Scientist: A glutamate on one strand of this target, a thioredoxin family protein from Actinomycetes, meets both backbone and side-chain atoms of an antibody's CDR-H3 loop.

The target is: MRVELLYFDGCPSWREAESRLIVALGRACGTSTVERVCVTDEAHAATLEFPGSPTFRVDGADLFPAADAVAGLSCRLYRTPEGLSGAPTVAQLVEALAGR

The starting antibody Fv, numbered sequentially along each chain, is: VH: EVKLVESGGGLVKPGGSLKLSCAASGFTFSSYWMSWVRQSPEKRLEWVAEVRTGRNRKYYPDTVTGRFTISRDNAKNILYLEMSSLRSEDTAMYYCTRSKTFASSGLALDYWGQGTLVTVSA VL: DILLTQSPASLSASVGETVTITCRASENIKKLLAWYQQKQGKSPQLLVYNADSLEEGVPSRFSGSGSDTQFSLKINTLQPEDFGTYYCQHRYGHSLTFGGGTKLEIK

Co-folded model of the target and the binder:
Amino acid sequence: MRVELLYFDGCPSWREAESRLIVALGRACGTSTVERVCVTDEAHAATLEFPGSPTFRVDGADLFPAADAVAGLSCRLYRTPEGLSGAPTVAQLVEALAGR
Amino acid sequence: EVKLVESGGGLVKPGGSLKLSCAASGFTFSSYWMSWVRQSPEKRLEWVAEVRTGRNRKYYPDTVTGRFTISRDNAKNILYLEMSSLRSEDTAMYYCTRSKTFASSGLALDYWGQGTLVTVSA
Amino acid sequence: DILLTQSPASLSASVGETVTITCRASENIKKLLAWYQQKQGKSPQLLVYNADSLEEGVPSRFSGSGSDTQFSLKINTLQPEDFGTYYCQHRYGHSLTFGGGTKLEIK
């Protein structure tokens, strides 16, 4: 299982998202490495079909797929129990990892 | 074992049409971006079509736009390339290729078929 | 469009030698570059992705390096099976671009 965190430095939520992802991987999968992929410009975002920062991929598949996602160098929002946020909760990440 | 087998090449006159097929096996076809890459008699490689996953996102270089159509049948694991208004410069070996899925790979083309030859000649 | 310029176009070398071939991009492509080997009469095969990552099953005598605009493929201690043509390739936006190739021939 290969886990990637795709991010854009202009969207600061990726640091908290990484921390939450590490915790969620520990709970759901035991241990795993997280590979960071920094998306640096719009062409890079287009190449990767990057829907915004942060994005979580396992074996190349988005953990939170959206049918209408548009590639772009932008911040991504997640619906959480607390409202819209720049990162999913640990519980949401655990559930997404288990449901795969 | 990943396997890609092209077919449908042949001799065709300028202005003609041809449809290539690529039978895929040994992997979850619907999860991978698929491309056609051609190699000219001068051994130059040129990408000519890509179909991504999801909602039929398809991309072409200007050299073939409007003349070539890529498509996929995920139920049968077949990739297609429909070519029309063929020209002598379309003469090439046509390869079916698969992209890696992870972003850190730069989505490199990790498997290539044996190719099918298209010759466009009067 | 991004242009990839490979050099040299051809190269003669003996078994046991170490060779380096290069690929220059007209724009900064970060590390989004792959190397392919095509043996005579065969289809291309992936050797290196993301500039310096070796594909599974590729011998460790192959190594890729570089970033931004300058990239190299090094082959240490050439073997008889290493002769053929080598291509670099990049993705940019929705496009894929190949270099012109480097033919490696036995001396």

What surrounds that glutamate?

Colleague: It is target Glu4, beside Leu6, Val37 and Leu48. Nearby, the light chain faces the target's helix from Ala43 to Leu48, and heavy-chain CDR-H2 reaches target Glu49. All structures and outcomes here come from computation, not experiment.

Scientist: How does heavy-chain R52H with light-chain R91E and G93V fare?

Colleague: It ranks far lower than the start, with no reliable pose. Originally, heavy-chain Arg52 forms a salt bridge with target Glu49, while light-chain Arg91 and the Gly93 backbone hold target Thr47. Losing two positive charges near an acidic surface may hurt, but the mutations cannot be separated.

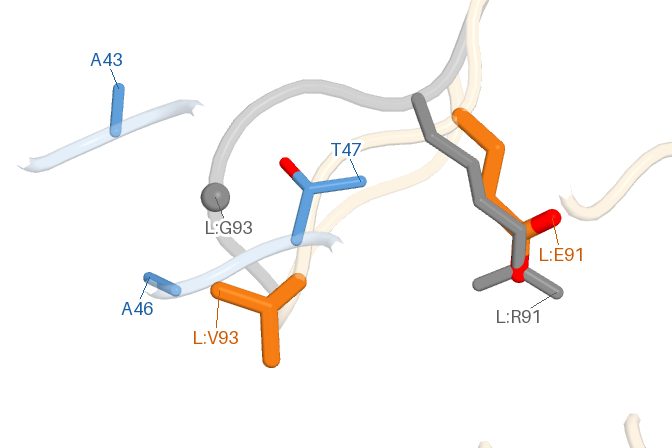
Light-chain G93V and R91E are overlaid on the earlier pose near target Ala43, Ala46 and Thr47, with old side chains gray, new ones orange and target residues blue. Only one of the repeated predictions is pictured each time, with dashes for its possible hydrogen bonds; only those that persist from model to model count as bonds in the text.

Scientist: What about heavy-chain F102D and S104K with light-chain Y92I?

Colleague: That variant ranks about level. Heavy-chain Asp102 adds a salt bridge to target Arg2 but sits near the like-charged Glu4. Heavy-chain Lys104 trades serine's side-chain hydrogen bonds for a salt bridge with target Glu35, and light-chain Ile92 still touches target Ala43. Gains and losses may cancel.

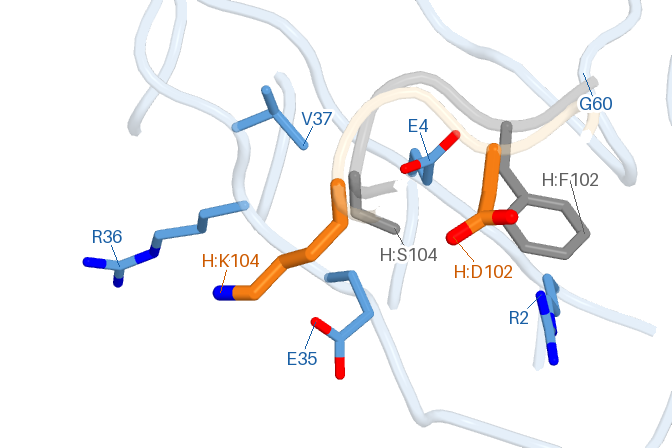
Heavy-chain S104K and F102D appear with target Arg2, Glu4 and Glu35.

Scientist: And heavy-chain W33D and S104R with light-chain G93A?

Colleague: The ranking drops far below the start, and no dependable pose emerges. Heavy-chain Trp33 originally rests against target Glu49, so aspartate there might be repelled. Both variants replacing light-chain Gly93 lose the pose, suggesting little room there, though neither isolates it.

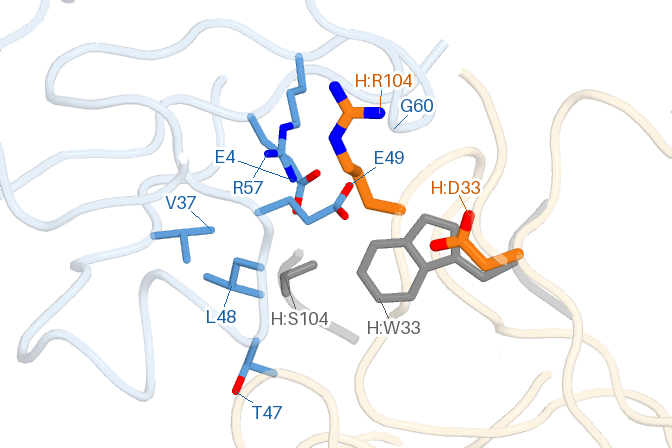
Heavy-chain S104R and W33D are overlaid on the earlier pose near target Glu4, Val37 and Glu49.

Scientist: What happens with heavy-chain T101P and L109I plus light-chain L32F?

Colleague: This ranks higher and becomes the running best, so all three carry forward. Heavy-chain Pro101 gives up threonine's hydrogen bond to the target Asp59 backbone, and position 109 has no steady contact either way. Light-chain Phe32 lies against target His44, as leucine does. Proline may stiffen the loop, or the ring may suit histidine, but the contacts show no clear gain.

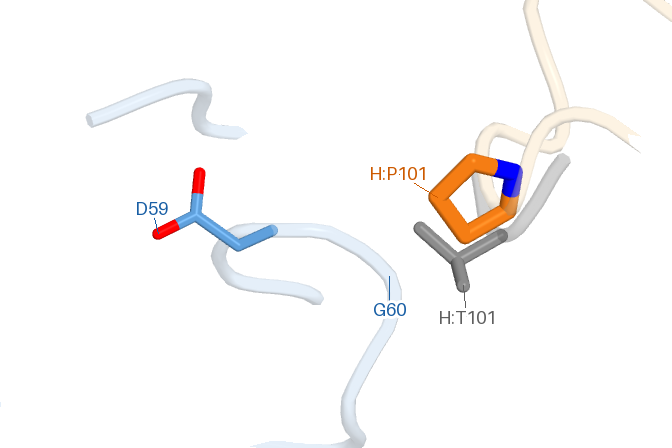
Heavy-chain T101P is shown beside target Asp59 and Gly60.

Scientist: Take heavy-chain P101F and L107S with light-chain Y92W.

Colleague: They rank far below the running best, without a trustworthy pose. Serine would remove heavy-chain Leu107's hydrophobic contact with target Leu48. The other mutations add bulk near target Asp59 and Ala43, and any of them could be responsible.

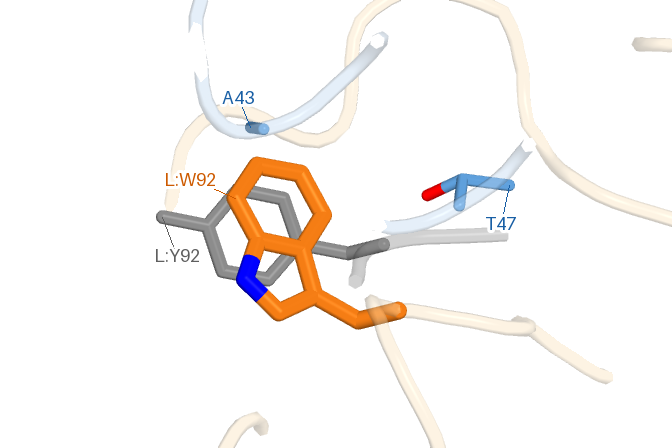
Light-chain Y92W is shown with target Ala43 and Thr47.

Scientist: How about heavy-chain P101E with light-chain F32Y?

Colleague: That pair ranks far lower. Heavy-chain Glu101 only grazes target Asp59 and Gly60, like proline, and light-chain Tyr32 stays against target His44. Extra negative charge near Asp59 might be unwelcome, but the contacts do not explain so large a drop.

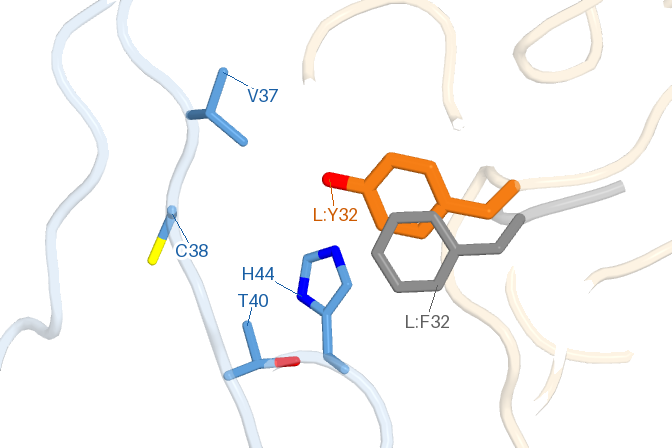
Light-chain F32Y appears near target Thr40 and His44.

Scientist: Where do heavy-chain P101Y and A103G with light-chain R91Q land?

Colleague: Far lower than the running best. Heavy-chain Tyr101 gains a hydrogen bond to target Glu4. However, heavy-chain Gly103 loses alanine's backbone bond to Glu4 and its packing against target Leu6, Val37 and Leu48, and light-chain Gln91 hardly reaches target Thr47. Emptying that hydrophobic patch is a plausible cost.

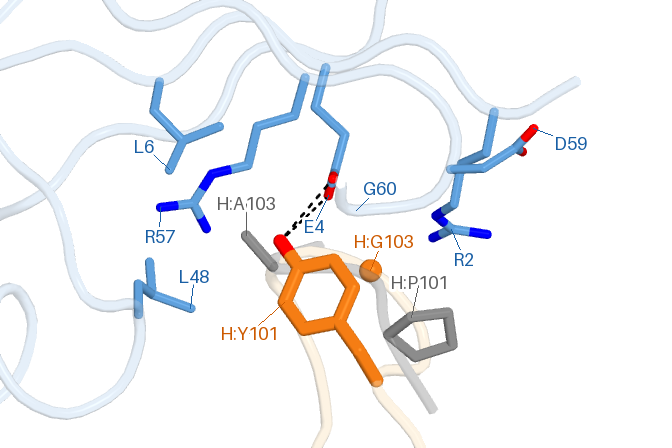
Heavy-chain A103G and P101Y are shown with target Glu4, Leu6, Leu48 and Gly60.

Scientist: What do heavy-chain Y59K and A103L do?

Colleague: Together they rank far lower. Heavy-chain Lys59 forms a salt bridge with target Glu49, which tyrosine only brushes, and heavy-chain Leu103 keeps alanine's contacts. Yet heavy-chain Leu107 loses target Leu48, and light-chain Arg91 loses target Thr47. The larger side chain at 103 may push its neighbors away.

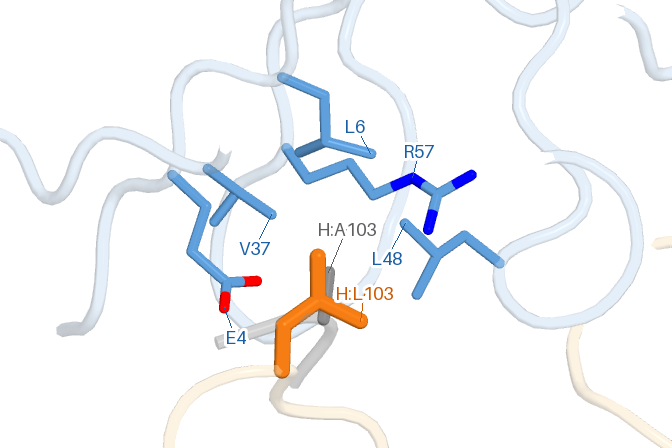
Heavy-chain A103L appears among target Glu4, Leu6, Val37 and Leu48.

Scientist: And heavy-chain Y59L, P101L and F102N?

Colleague: The ranking is essentially unchanged, so the running best stays. Heavy-chain Leu59 has no steady contact. Heavy-chain Leu101 packs against target Asp59, which Asn102 gives up while retaining target Arg2. The loop seems to hand one contact to a neighbor, so proline does not look essential.

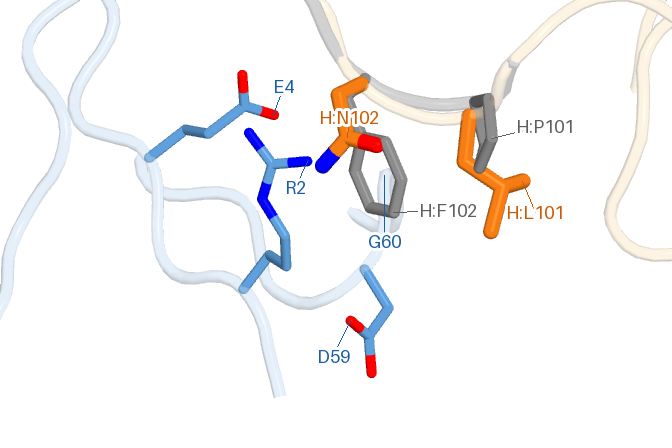
Heavy-chain F102N and P101L are shown with target Arg2, Glu4 and Asp59.

Scientist: What comes of heavy-chain S104L with light-chain K30N?

Colleague: It ranks neither higher nor lower. Heavy-chain Leu104 replaces serine's side-chain hydrogen bonds with packing against target Glu35 and Val37, keeping the backbone bond to Glu4. Light-chain Asn30 loses lysine's salt bridge to target Asp41. Either those polar contacts matter little or the new packing compensates.

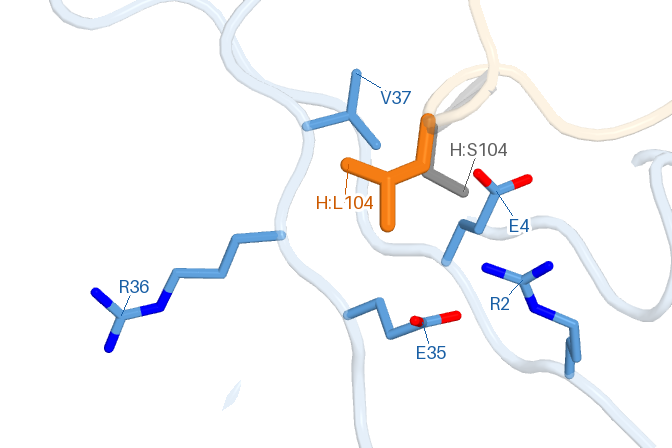
Heavy-chain S104L appears beside target Glu4, Glu35 and Val37.

Scientist: How does heavy-chain W33Y with light-chain H94L compare?

Colleague: It ranks higher, and both mutations join the running best. Light-chain Leu94 packs against target Ala46, which histidine scarcely touches. Heavy-chain Tyr33 has less contact with target Glu49 than tryptophan, but heavy-chain Arg52 now lies against Glu49 and hydrogen-bonds to the target Thr47 backbone. Heavy-chain Arg55 also bonds to the target Ala67 backbone. The smaller ring may let CDR-H2 settle closer, though the leucine could equally explain the gain.

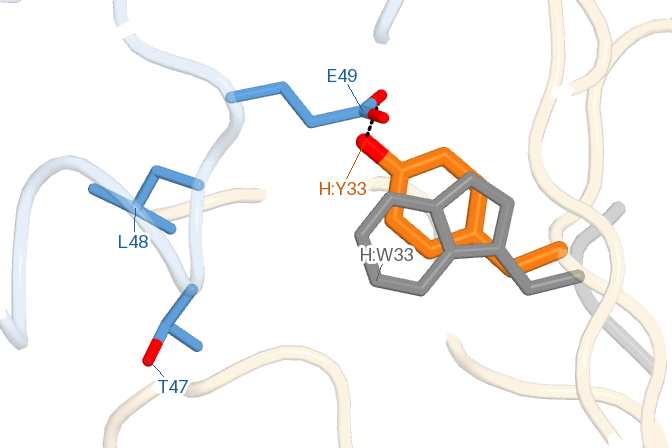
Heavy-chain W33Y is shown near target Thr47, Leu48 and Glu49.

Scientist: What about heavy-chain A103Y and S104N?

Colleague: This variant ranks far lower. Heavy-chain Tyr103 adds hydrogen bonds to target Arg57 and Gly60 but leaves Val37, while heavy-chain Asn104 bonds to target Glu35 and Arg36 and loses Arg2. As with leucine at 103, heavy-chain Leu107 comes off target Leu48, again suggesting crowding.

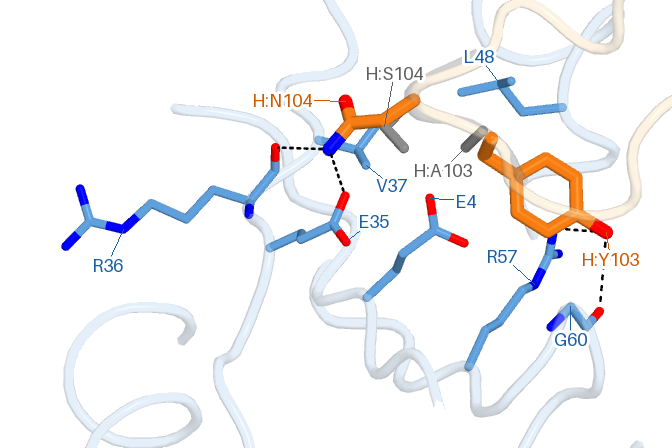
Heavy-chain A103Y and S104N appear with target Glu4, Glu35, Leu48 and Arg57.

Scientist: And heavy-chain R55G, A103S and S104K?

Colleague: Those rank lower. Heavy-chain Gly55 loses arginine's hold on target Ala67, and heavy-chain Tyr59 loses a hydrogen bond to target Glu49. Heavy-chain Ser103 bonds to target Arg57 but leaves Val37, which heavy-chain Lys104 now touches. Lysine at 104 appears earlier in a level variant, so the other two mutations seem likelier causes.

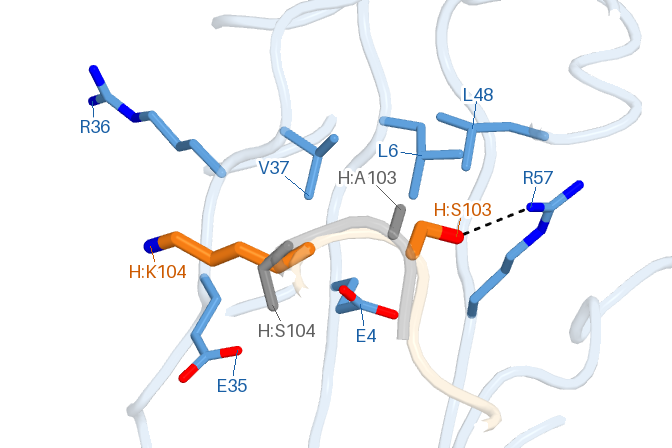
Heavy-chain A103S and S104K are shown with target Glu4, Glu35, Val37 and Arg57.

Scientist: How do light-chain R91S and Y92E fare?

Colleague: The ranking falls a long way. Light-chain Ser91 loses arginine's packing against target Thr47. Light-chain Tyr92 hydrogen-bonds to target Asp41 in the running best, whereas glutamate puts a like charge beside it, despite new contacts with target His44 and Thr47. Heavy-chain Arg55 also loses target Ala67, so the interface may shift more widely.

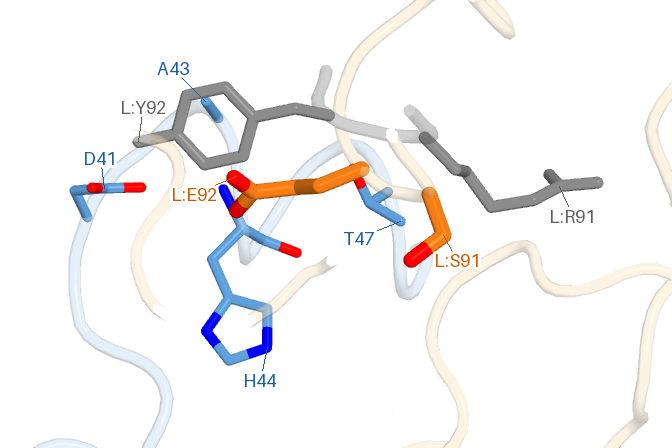
Light-chain Y92E and R91S appear with target Asp41, Ala43, His44 and Thr47.

Scientist: What about heavy-chain Y33V and P101S with light-chain F32Y?

Colleague: That combination ranks lower. Heavy-chain Val33 loses even the faint contact with target Glu49. Heavy-chain Ser101 adds a hydrogen bond to the target Asp59 backbone, and light-chain Tyr32 adds one to target His44. Such bonds may not repay the cost of displacing water, though the drop cannot be assigned to one mutation.

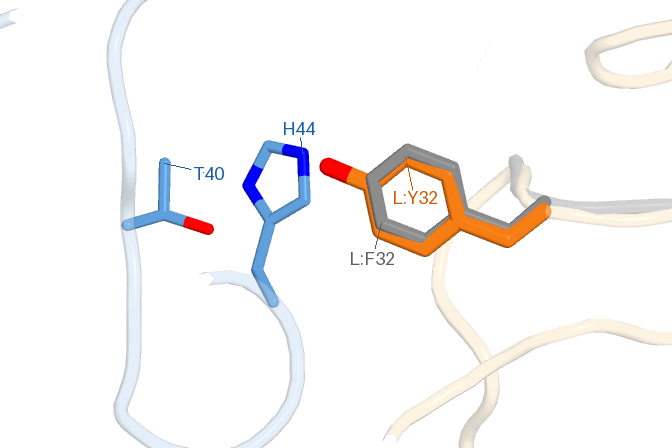
Light-chain F32Y is shown beside target Thr40 and His44.

Scientist: Which design is best overall?

Colleague: The one carrying heavy-chain W33Y, T101P and L109I with light-chain L32F and H94L. It ranks far higher than the start and has a confidently predicted interface, although real binding remains unknown.

Its sequence is: VH: EVKLVESGGGLVKPGGSLKLSCAASGFTFSSYYMSWVRQSPEKRLEWVAEVRTGRNRKYYPDTVTGRFTISRDNAKNILYLEMSSLRSEDTAMYYCTRSKPFASSGLAIDYWGQGTLVTVSA VL: DILLTQSPASLSASVGETVTITCRASENIKKFLAWYQQKQGKSPQLLVYNADSLEEGVPSRFSGSGSDTQFSLKINTLQPEDFGTYYCQHRYGLSLTFGGGTKLEIK

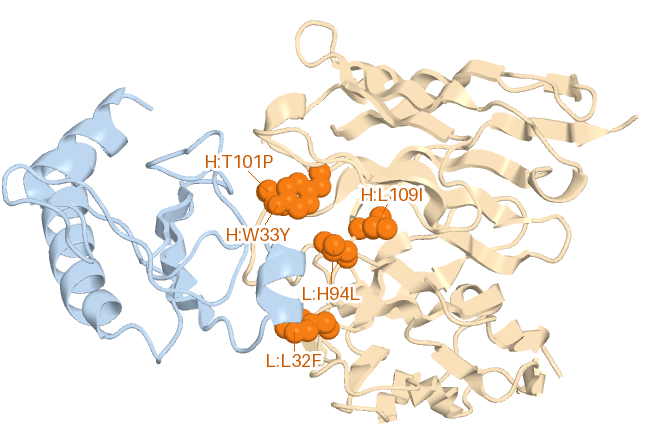
The whole final complex shows the target in pale blue, the antibody in pale orange and side chains differing from the start as orange spheres.

Scientist: So what does this target want from a binder?

Colleague: The predictions favor a CDR-H3 backbone bonded to target Glu4, with a small hydrophobic alanine at heavy-chain 103 against target Leu6, Val37 and Leu48, supported by heavy-chain Leu107. Every variant replacing that alanine ranks lower, although always alongside other mutations. Heavy-chain 102 and 104 appear more tolerant.

Along the target's helix, they favor light-chain Phe32 against His44, Arg91 and Gly93 at Thr47, Tyr92 by Asp41 and hydrophobic Leu94 on Ala46. Around target Glu49 and Ala67, they favor heavy-chain Tyr33 and Tyr59 with the long, hydrogen-bonding Arg52 and Arg55.

They argue against bulk at heavy-chain 103, against acidic side chains near target Asp41, Glu49 and Asp59, and against adding hydrogen bonds or salt bridges at the expense of existing packing.